# Substitutions in a nanobody designed against a P-II protein

The target is a nitrogen regulatory protein of the P-II family from Bacteroidota.

Target sequence: MQMIYCTCNVSVLESLLKIIEENKIRAYQVIDQVTAKNKLGAPRFNDPVWPGYNSAVLLQVKDAEKVDRLAKEIKAFNQNAFNESELVTFCSWNLNHYFFD

Starting binder, a nanobody numbered sequentially along its chain: QVQLQESGGGVVGPGGSLRLACAFSGRDFSEYVVAWFRQTPGEERDFVAAIYVSGGDTSYGDFVEGRFTITRDNAKNTVNLQMNFLKPEDTADYYCAAKHSYYTEGGKRYWGQGTQVTVSS

A model of the two together, with the target as the first chain:
């Protein structure tokens, strides 16, 4: 069982959710507005200097093969970006405890 | 096949305005991200603006500085770039590009033929 944490600019959230659904991952939570700073691209602090937000998505996935496939597809999505604001951050870690909803 | 056709290029004086259009055909337009790029001879293409599929979200290159506005019309399958306060450094070939909103086979990008914008005194 792994937790996956993705962040992206709000403009690509729908695309990220489509990738998740196409991989048959049915359990996830969306945080609509997250202030963020990444190594690449402009910060999103929702202020006059750095306007806007990112979003975050948390996924709980049992199947390690689905996690690997999702990671591969998100890498490919990033390689096809028109600009740095389209880049998705992806990380994952093991869960010691998880209860089904 | 996705096909893109640009129009609206021309010659304008500094501080002038132009409206570029990109006609999209061949696939379901509502599933595609559309962008404008520009290129001067001997340079790589520079990102100008993008419009995303949901909510009308947009992104702009830093050099735009609030002067350009990208819009999409899903009923007409068109994307427009309204360019205001044009400067000589905006002189370039402007290209429309499209890609599917999420990764599909090959991540194929589609390009139009380009339309020339010339800003001259």
């Amino acid at each position: 069982m792994q937790m996956i944490y993705c962040t992206c600019n709000v403009s690509v959230l729908e695309s990220l959710l489509k990738i998740i659904e196409e991989n048959k991952i049915r359990a996830y939570q969306v945080i609509d507005q997250v202030t963020a700073k990444n190594k690449l691209g402009a910060p999103r602090f929702n202020d006059p200097v750095w306007p806007g937000y990112n979003s975050a998505v948390l996924l709980q996935v049992k199947d390690a093969e689905k996690v690997d496939r999702l990671a591969k597809e998100i890498k490919a999505f990033n390689q096809n970006a028109f600009n740095e604001s389209e880049l998705v951050t992806f990380c994952s870690w093991n869960l010691n405890h998880y209860f089904f909803d | 096949q996705v096909q893109l056709q640009e129009s609206g290029g021309g010659v304008v004086g500094p501080g002038g305005s132009l409206r570029l259009a990109c006609a999209f055909s061949g696939r379901d337009f509502s599933e595609y991200v559309v962008a404008w790029f520009r290129q001067t001879p001997g340079e790589e293409r520079d990102f100008v603006a993008a419009i995303y599929v949901s909510g009308g979200d947009t992104s702009y290159g830093d050099f735009v500085e609030g002067r350009f506005t990208i819009t999409r019309d899903n009923a007409k399958n068109t994307v427009n770039l309204q360019m205001n306060f044009l400067k000589p450094e905006d002189t370039a070939d402007y290209y429309c590009a499209a890609k599917h909103s999420y990764y599909t086979e090959g991540g194929k990008r589609y390009w139009g033929q380009g339309t020339q914008v010339t800003v001259s005194s």

All structures and outcomes are computed rather than measured, with each effect derived by comparing predicted interfaces.

## Isoleucine in place of Val53

Scoring isoleucine in place of the binder's Val53 suggests essentially unchanged binding. Both side chains only graze the target's Glu14 from CDR2, so the extra carbon apparently finds little to engage. The starting design remains the current lead.

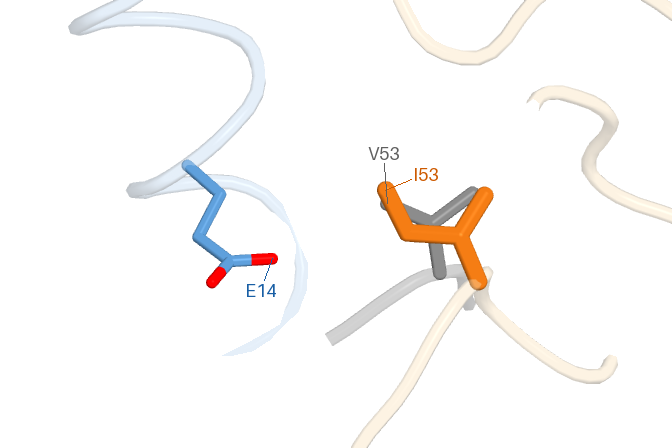
Isoleucine in place of Val53 near Glu14, with the old side chain gray, the new one orange and target residues blue. Throughout, dashed lines are the polar contacts of just the one model drawn; a bond that most other predictions lack is treated as absent in the text.

## Methionine in place of Lys99

Methionine in place of Lys99, in CDR3, brings a large loss of predicted affinity. The lysine forms a salt bridge with the target's Glu86, hydrogen-bonds to the Asn80 backbone and lies against Phe82. The variant cannot be placed reliably on the target, probably because methionine offers similar length without the charged amino group. Lysine stays.

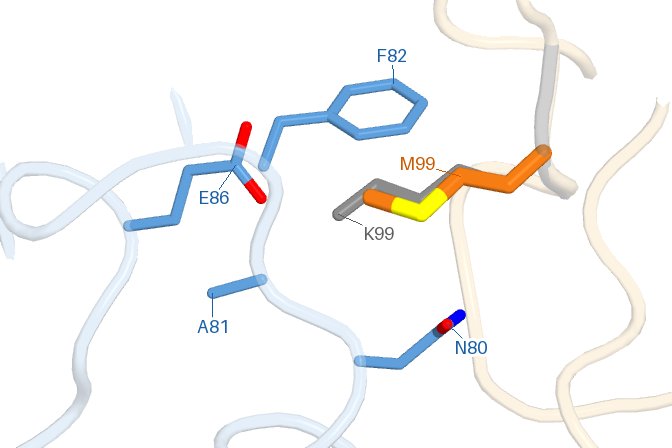
Methionine in place of Lys99, overlaid on the earlier pose with the target's Asn80, Ala81, Phe82 and Glu86.

## Glutamine in place of Ser59

With glutamine in place of Ser59, the binder is predicted to engage the target more strongly than the current lead does. This CDR2 position exchanges a hydrogen bond to the target's Ser85 for close packing against that residue. The longer side chain may fill the space better, and the variant becomes the current lead.

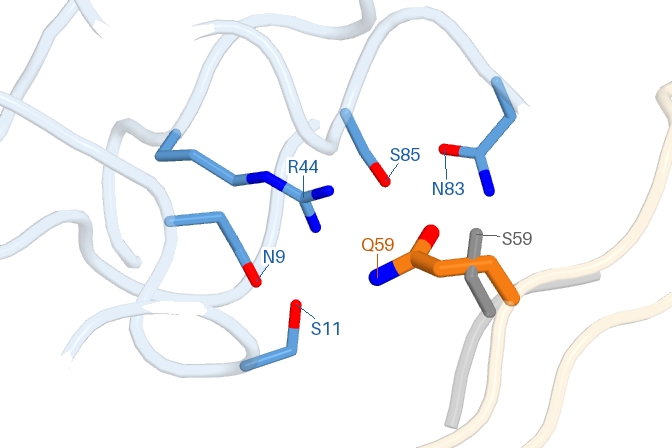
Glutamine in place of Ser59, with the target's Asn9, Ser11, Arg44, Asn83 and Ser85.

## Proline in place of Ala35

Benchmarked against the current lead, proline in place of Ala35 ranks far lower for predicted binding. The CDR1 alanine touches the target's Phe82, whereas the variant yields no dependable model of the complex. Proline restricts the backbone and lacks an amide hydrogen, so it may distort the surface that receives the aromatic ring. Alanine is retained.

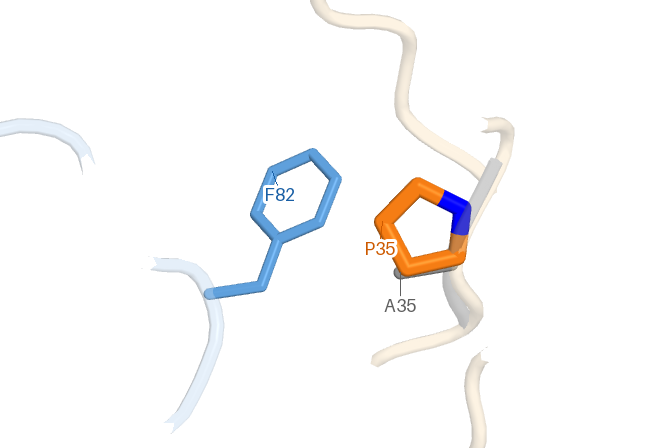
Proline in place of Ala35, overlaid on the earlier pose with the target's Phe82.

## Asparagine in place of Tyr52

As for asparagine in place of Tyr52, the binder is expected to bind far worse. The CDR2 tyrosine rests against the target's Ser11 and Glu86 and hydrogen-bonds to Asn83 and Glu86. Asparagine is polar but presumably too short to do the same, and the variant's position on the target is uncertain. The substitution is dropped.

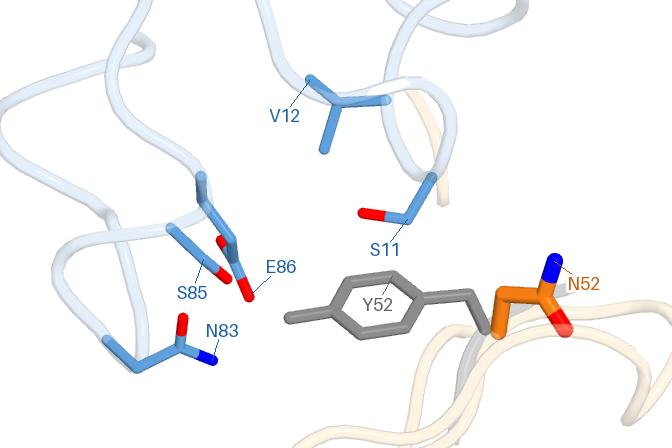
Asparagine in place of Tyr52, overlaid on the earlier pose with the target's Ser11, Val12, Asn83, Ser85 and Glu86.

## Arginine in place of Gln59

Scoring arginine in place of Gln59 suggests poorer binding. Arginine keeps the contact with the target's Ser85 and adds a hydrogen bond to it, but also brings a positive charge close to the target's Arg44. Repulsion plausibly outweighs the added bond, and glutamine stays.

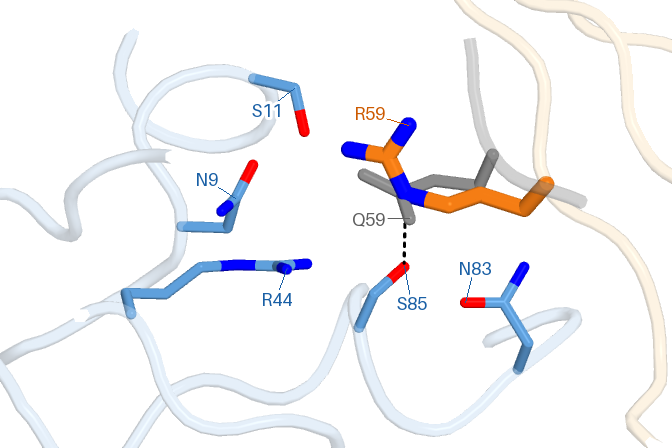
Arginine in place of Gln59, with the target's Asn9, Ser11, Arg44, Asn83 and Ser85.

## Glutamine in place of Asp57

Glutamine in place of Asp57, in CDR2, gives a large gain in predicted affinity and becomes part of the current lead. Both residues touch the target's Ser11, so the direct contact does not explain the gain. Removing a negative charge may suit a site that includes the target's Glu14 and Glu86. CDR3 also shifts: Thr104 replaces Tyr103 against the target's Ala76, and Gly107 loses its backbone hydrogen bond to the target's Asn80.

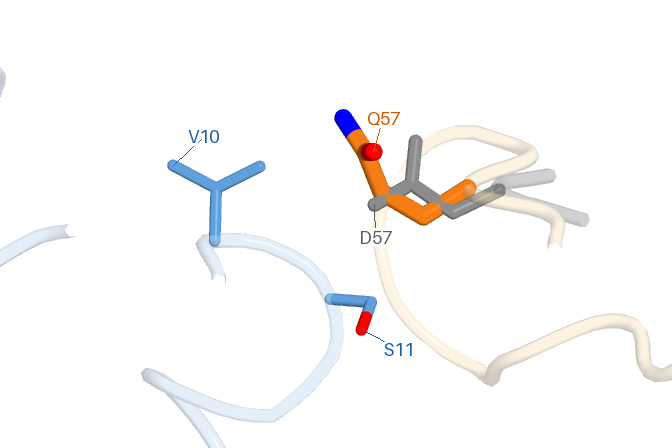
Glutamine in place of Asp57, with the target's Val10 and Ser11.

## Proline in place of Gln59

With proline in place of Gln59, the binder is predicted to engage the target far less strongly. In the current lead, Gln59 now hydrogen-bonds to the target's Asn9, Arg44 and Ser85 and touches Asn83 and Ser85. Proline keeps only the Asn83 contact. Its side chain cannot form hydrogen bonds and its ring may strain CDR2, either of which could explain the decline. Glutamine is kept.

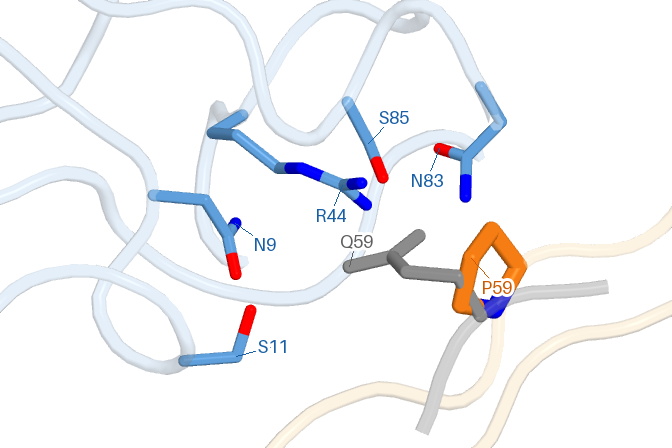
Proline in place of Gln59, with the target's Asn9, Ser11, Arg44, Asn83 and Ser85.

## Phenylalanine in place of Tyr52

Compared with the current lead, phenylalanine in place of Tyr52 ranks far lower for predicted binding. The ring still meets the target's Ser11, Val12 and Glu86, but the hydrogen bonds to Asn83 and Glu86 disappear, as do those made by the binder's Gln59. Only a hydroxyl has been removed, which suggests that this group helps organize the surrounding polar contacts. Tyrosine stays.

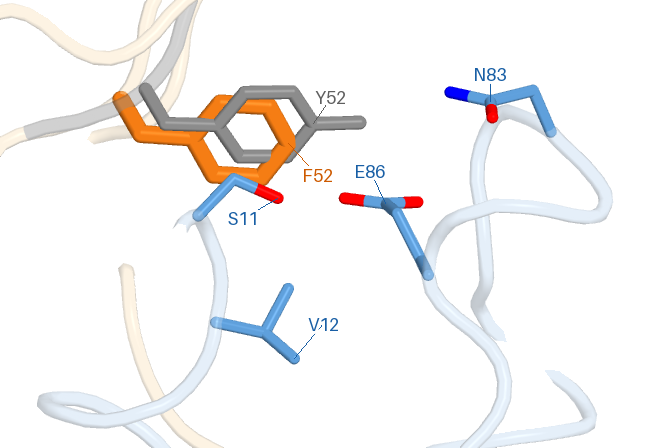
Phenylalanine in place of Tyr52, with the target's Ser11, Val12, Asn83 and Glu86.

## Arginine in place of Ser101

With arginine in place of Ser101, in CDR3, the binder ends up with weaker predicted binding. The backbone hydrogen bond to the target's Ser15 survives, and a salt bridge to Glu14 appears. Other contacts shift, with the binder's Tyr52 leaving Val12 and Thr104 leaving Ala76. Accommodating the bulky side chain may cost more than the charge pair returns, and serine is retained.

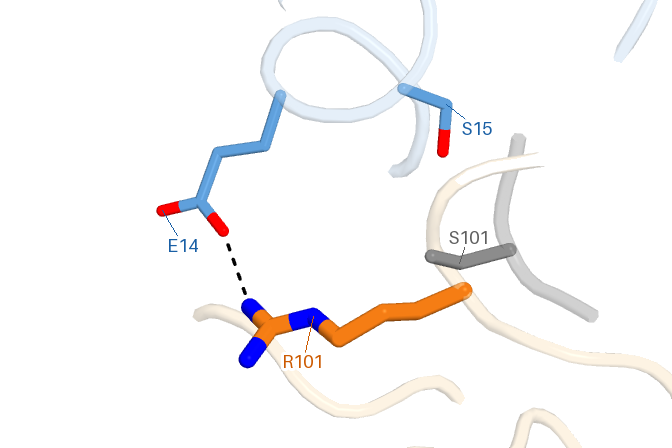
Arginine in place of Ser101, with the target's Glu14 and Ser15.

## Serine in place of Ala50

Scoring serine in place of Ala50 suggests much poorer binding. The CDR2 alanine only brushes the target's Asn83, whereas serine hydrogen-bonds to it, while the binder's Tyr103 again displaces Thr104 at Ala76. These contacts do not readily explain so large a decline, although burying a hydroxyl can cost more than its bond repays. Alanine stays.

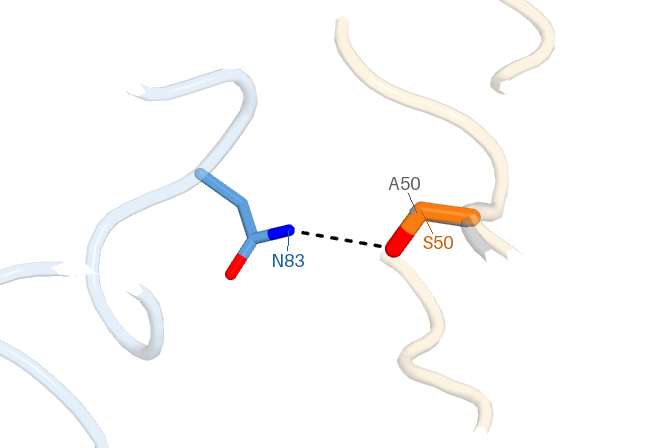
Serine in place of Ala50, with the target's Asn83.

## Serine in place of Lys99

Serine in place of Lys99 leads to a large loss of predicted affinity and is discarded. As with methionine, no reliable binding arrangement emerges. Since neither a long nonpolar residue nor a short polar one suffices, the position probably needs a positive charge with the reach to meet the target's Glu86 and Asn80 backbone.

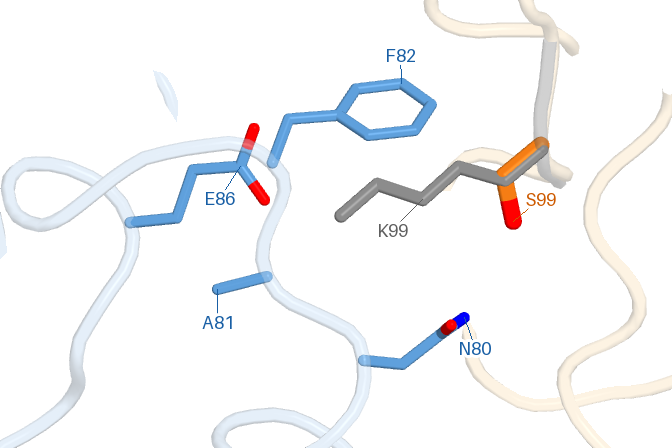
Serine in place of Lys99, overlaid on the earlier pose with the target's Asn80, Ala81, Phe82 and Glu86.

## Asparagine in place of Gln59

The variant with asparagine in place of Gln59 is predicted to engage the target far less strongly than the current lead. It still hydrogen-bonds to the target's Arg44 and touches Ser85, but loses the bonds to Asn9 and Ser85 and the contact with Asn83. The same amide on a shorter arm apparently cannot span these partners, so glutamine remains.

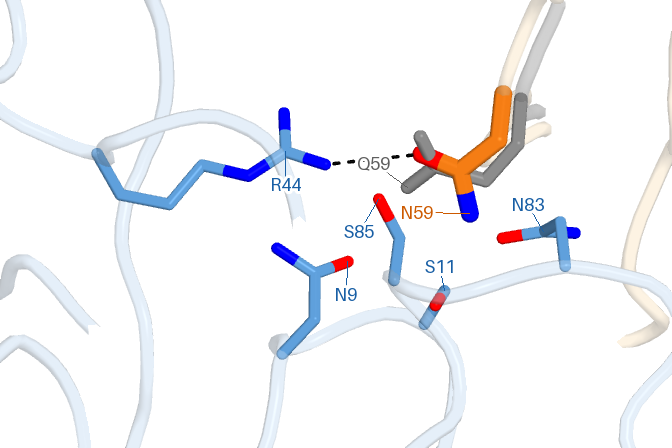
Asparagine in place of Gln59, with the target's Asn9, Ser11, Arg44, Asn83 and Ser85.

## Lysine in place of Arg109

Set against the current lead, lysine in place of Arg109 ranks higher for predicted binding. This CDR3 position gives up hydrogen bonds to the backbone of the target's Asn80 and Ala81, yet keeps another to Asn80 and its contact with Phe82. It also settles more closely against Asn80, suggesting that the slimmer cation fits better. This variant becomes the current lead.

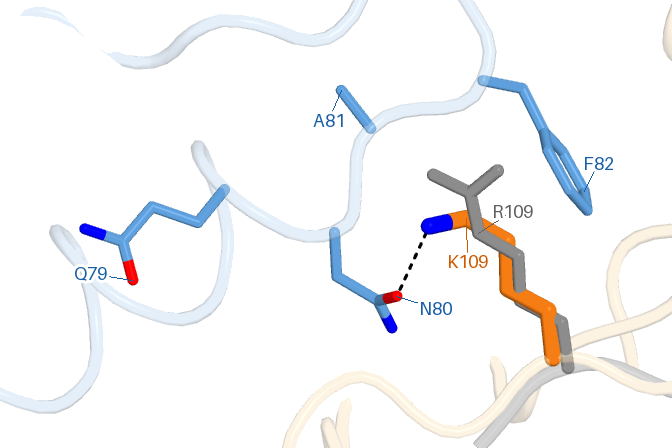
Lysine in place of Arg109, with the target's Gln79, Asn80, Ala81 and Phe82.

## Leucine in place of Tyr102

As for leucine in place of Tyr102, the binder is expected to bind far worse. The CDR3 tyrosine lies along a target helix, against Ser15, Lys18 and Glu22, whereas leucine reaches only Glu14 and Lys18. The binder's Gln59 also loses its bond to Asn9, and Thr104 leaves Ala76. A broad ring probably covers this helix better, and tyrosine is kept.

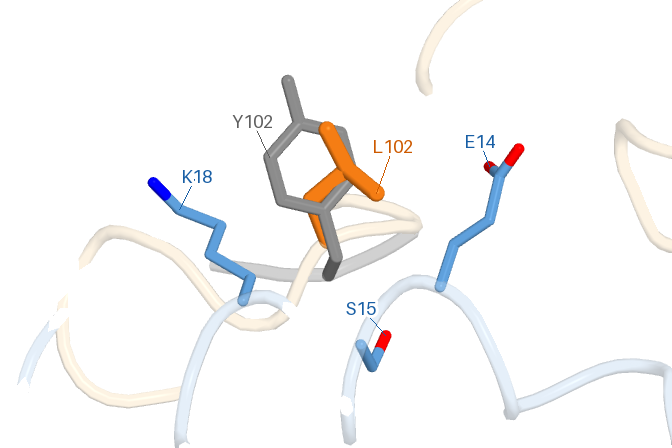
Leucine in place of Tyr102, with the earlier binder overlaid on the new pose beside the target's Glu14, Ser15 and Lys18.

## Glycine in place of Val33

Scoring glycine in place of Val33 suggests poorer binding. The CDR1 valine presses against the target's Phe82, which glycine scarcely reaches, and the binder's Ala97 loses contact with the same ring. Lys109 gains a hydrogen bond to the target's Asn80 backbone, but this apparently does not offset the looser hydrophobic pocket. Valine stays.

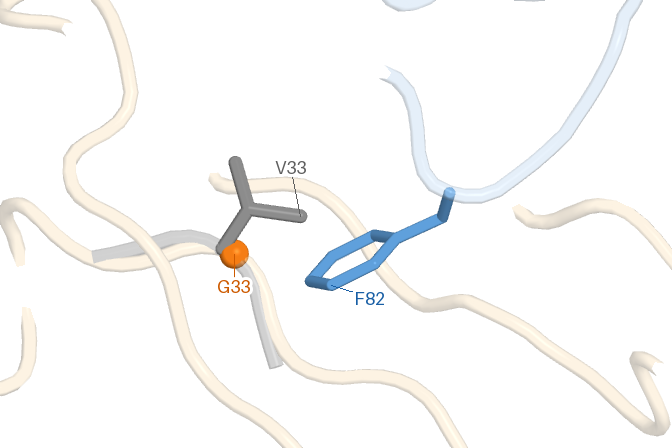
Glycine in place of Val33, with the target's Phe82.

## Isoleucine in place of Lys109

Isoleucine in place of Lys109 produces a large loss of predicted affinity. It preserves the packing against the target's Asn80 and Phe82 but cannot hydrogen-bond to Asn80, and the binder's Tyr103 displaces Thr104 from Ala76 and Phe77. Arginine and lysine both fare better, so a long side chain with a charged, hydrogen-bonding tip seems to matter. Lysine is retained.

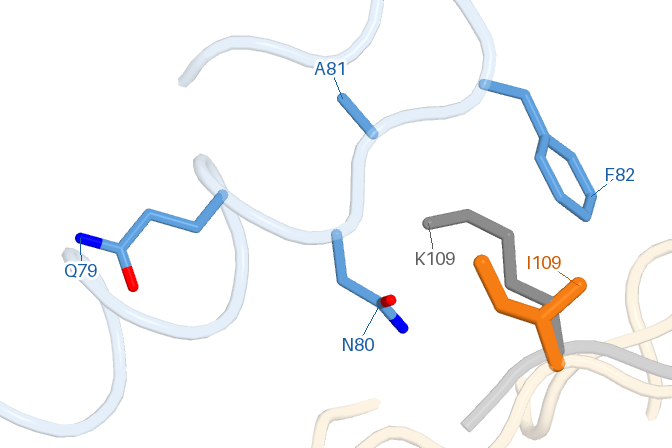
Isoleucine in place of Lys109, with the target's Gln79, Asn80, Ala81 and Phe82.

## The resulting design

The best design carries glutamine in place of both Asp57 and Ser59, and lysine in place of Arg109. Its interface is modelled with confidence, and its predicted binding is far better than that of the starting nanobody.

Final sequence: QVQLQESGGGVVGPGGSLRLACAFSGRDFSEYVVAWFRQTPGEERDFVAAIYVSGGQTQYGDFVEGRFTITRDNAKNTVNLQMNFLKPEDTADYYCAAKHSYYTEGGKKYWGQGTQVTVSS

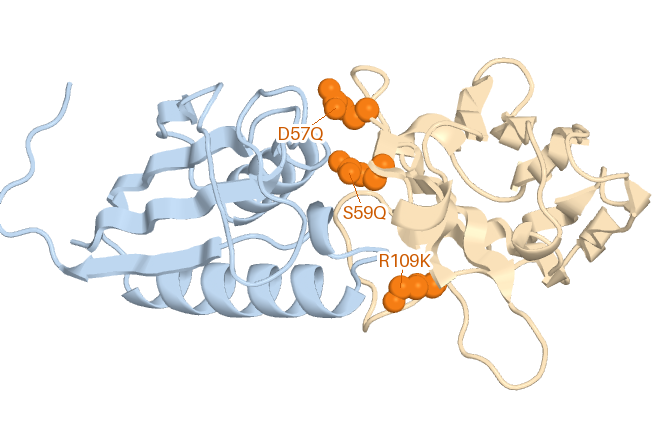
The final complex, with the target pale blue, the binder pale orange and the side chains that differ from the start as orange spheres.

## What the target wants from a binder

The predictions favor a snug pocket around the target's Phe82, lined by the binder's Val33, Ala35, Ala97 and framework residues Phe37 and Phe47. Beside it, they favor lysine at binder position 99 to pair with the target's Glu86, and lysine at 109 to meet Asn80.

In CDR2, the preferred residues combine polarity with reach. Tyr52 needs both its ring and its hydroxyl at the target's Asn83 and Glu86, while Gln59 spans Asn9, Arg44 and Ser85. Neutral glutamine is preferred to aspartate at 57, and position 53 accepts valine or isoleucine. Along the target's helices, the models favor the binder's small Ser101 and aromatic Tyr102, and the highest-ranked designs place Thr104 against the target's Ala76.

The predictions disfavor proline at binder positions 35 and 59, glycine at 33, uncharged residues at 99 and 109, and a positive charge near the target's Arg44. They also caution against adding polar contacts for their own sake, since serine at 50 and arginine at 59 or 101 each form a new one yet lower predicted affinity.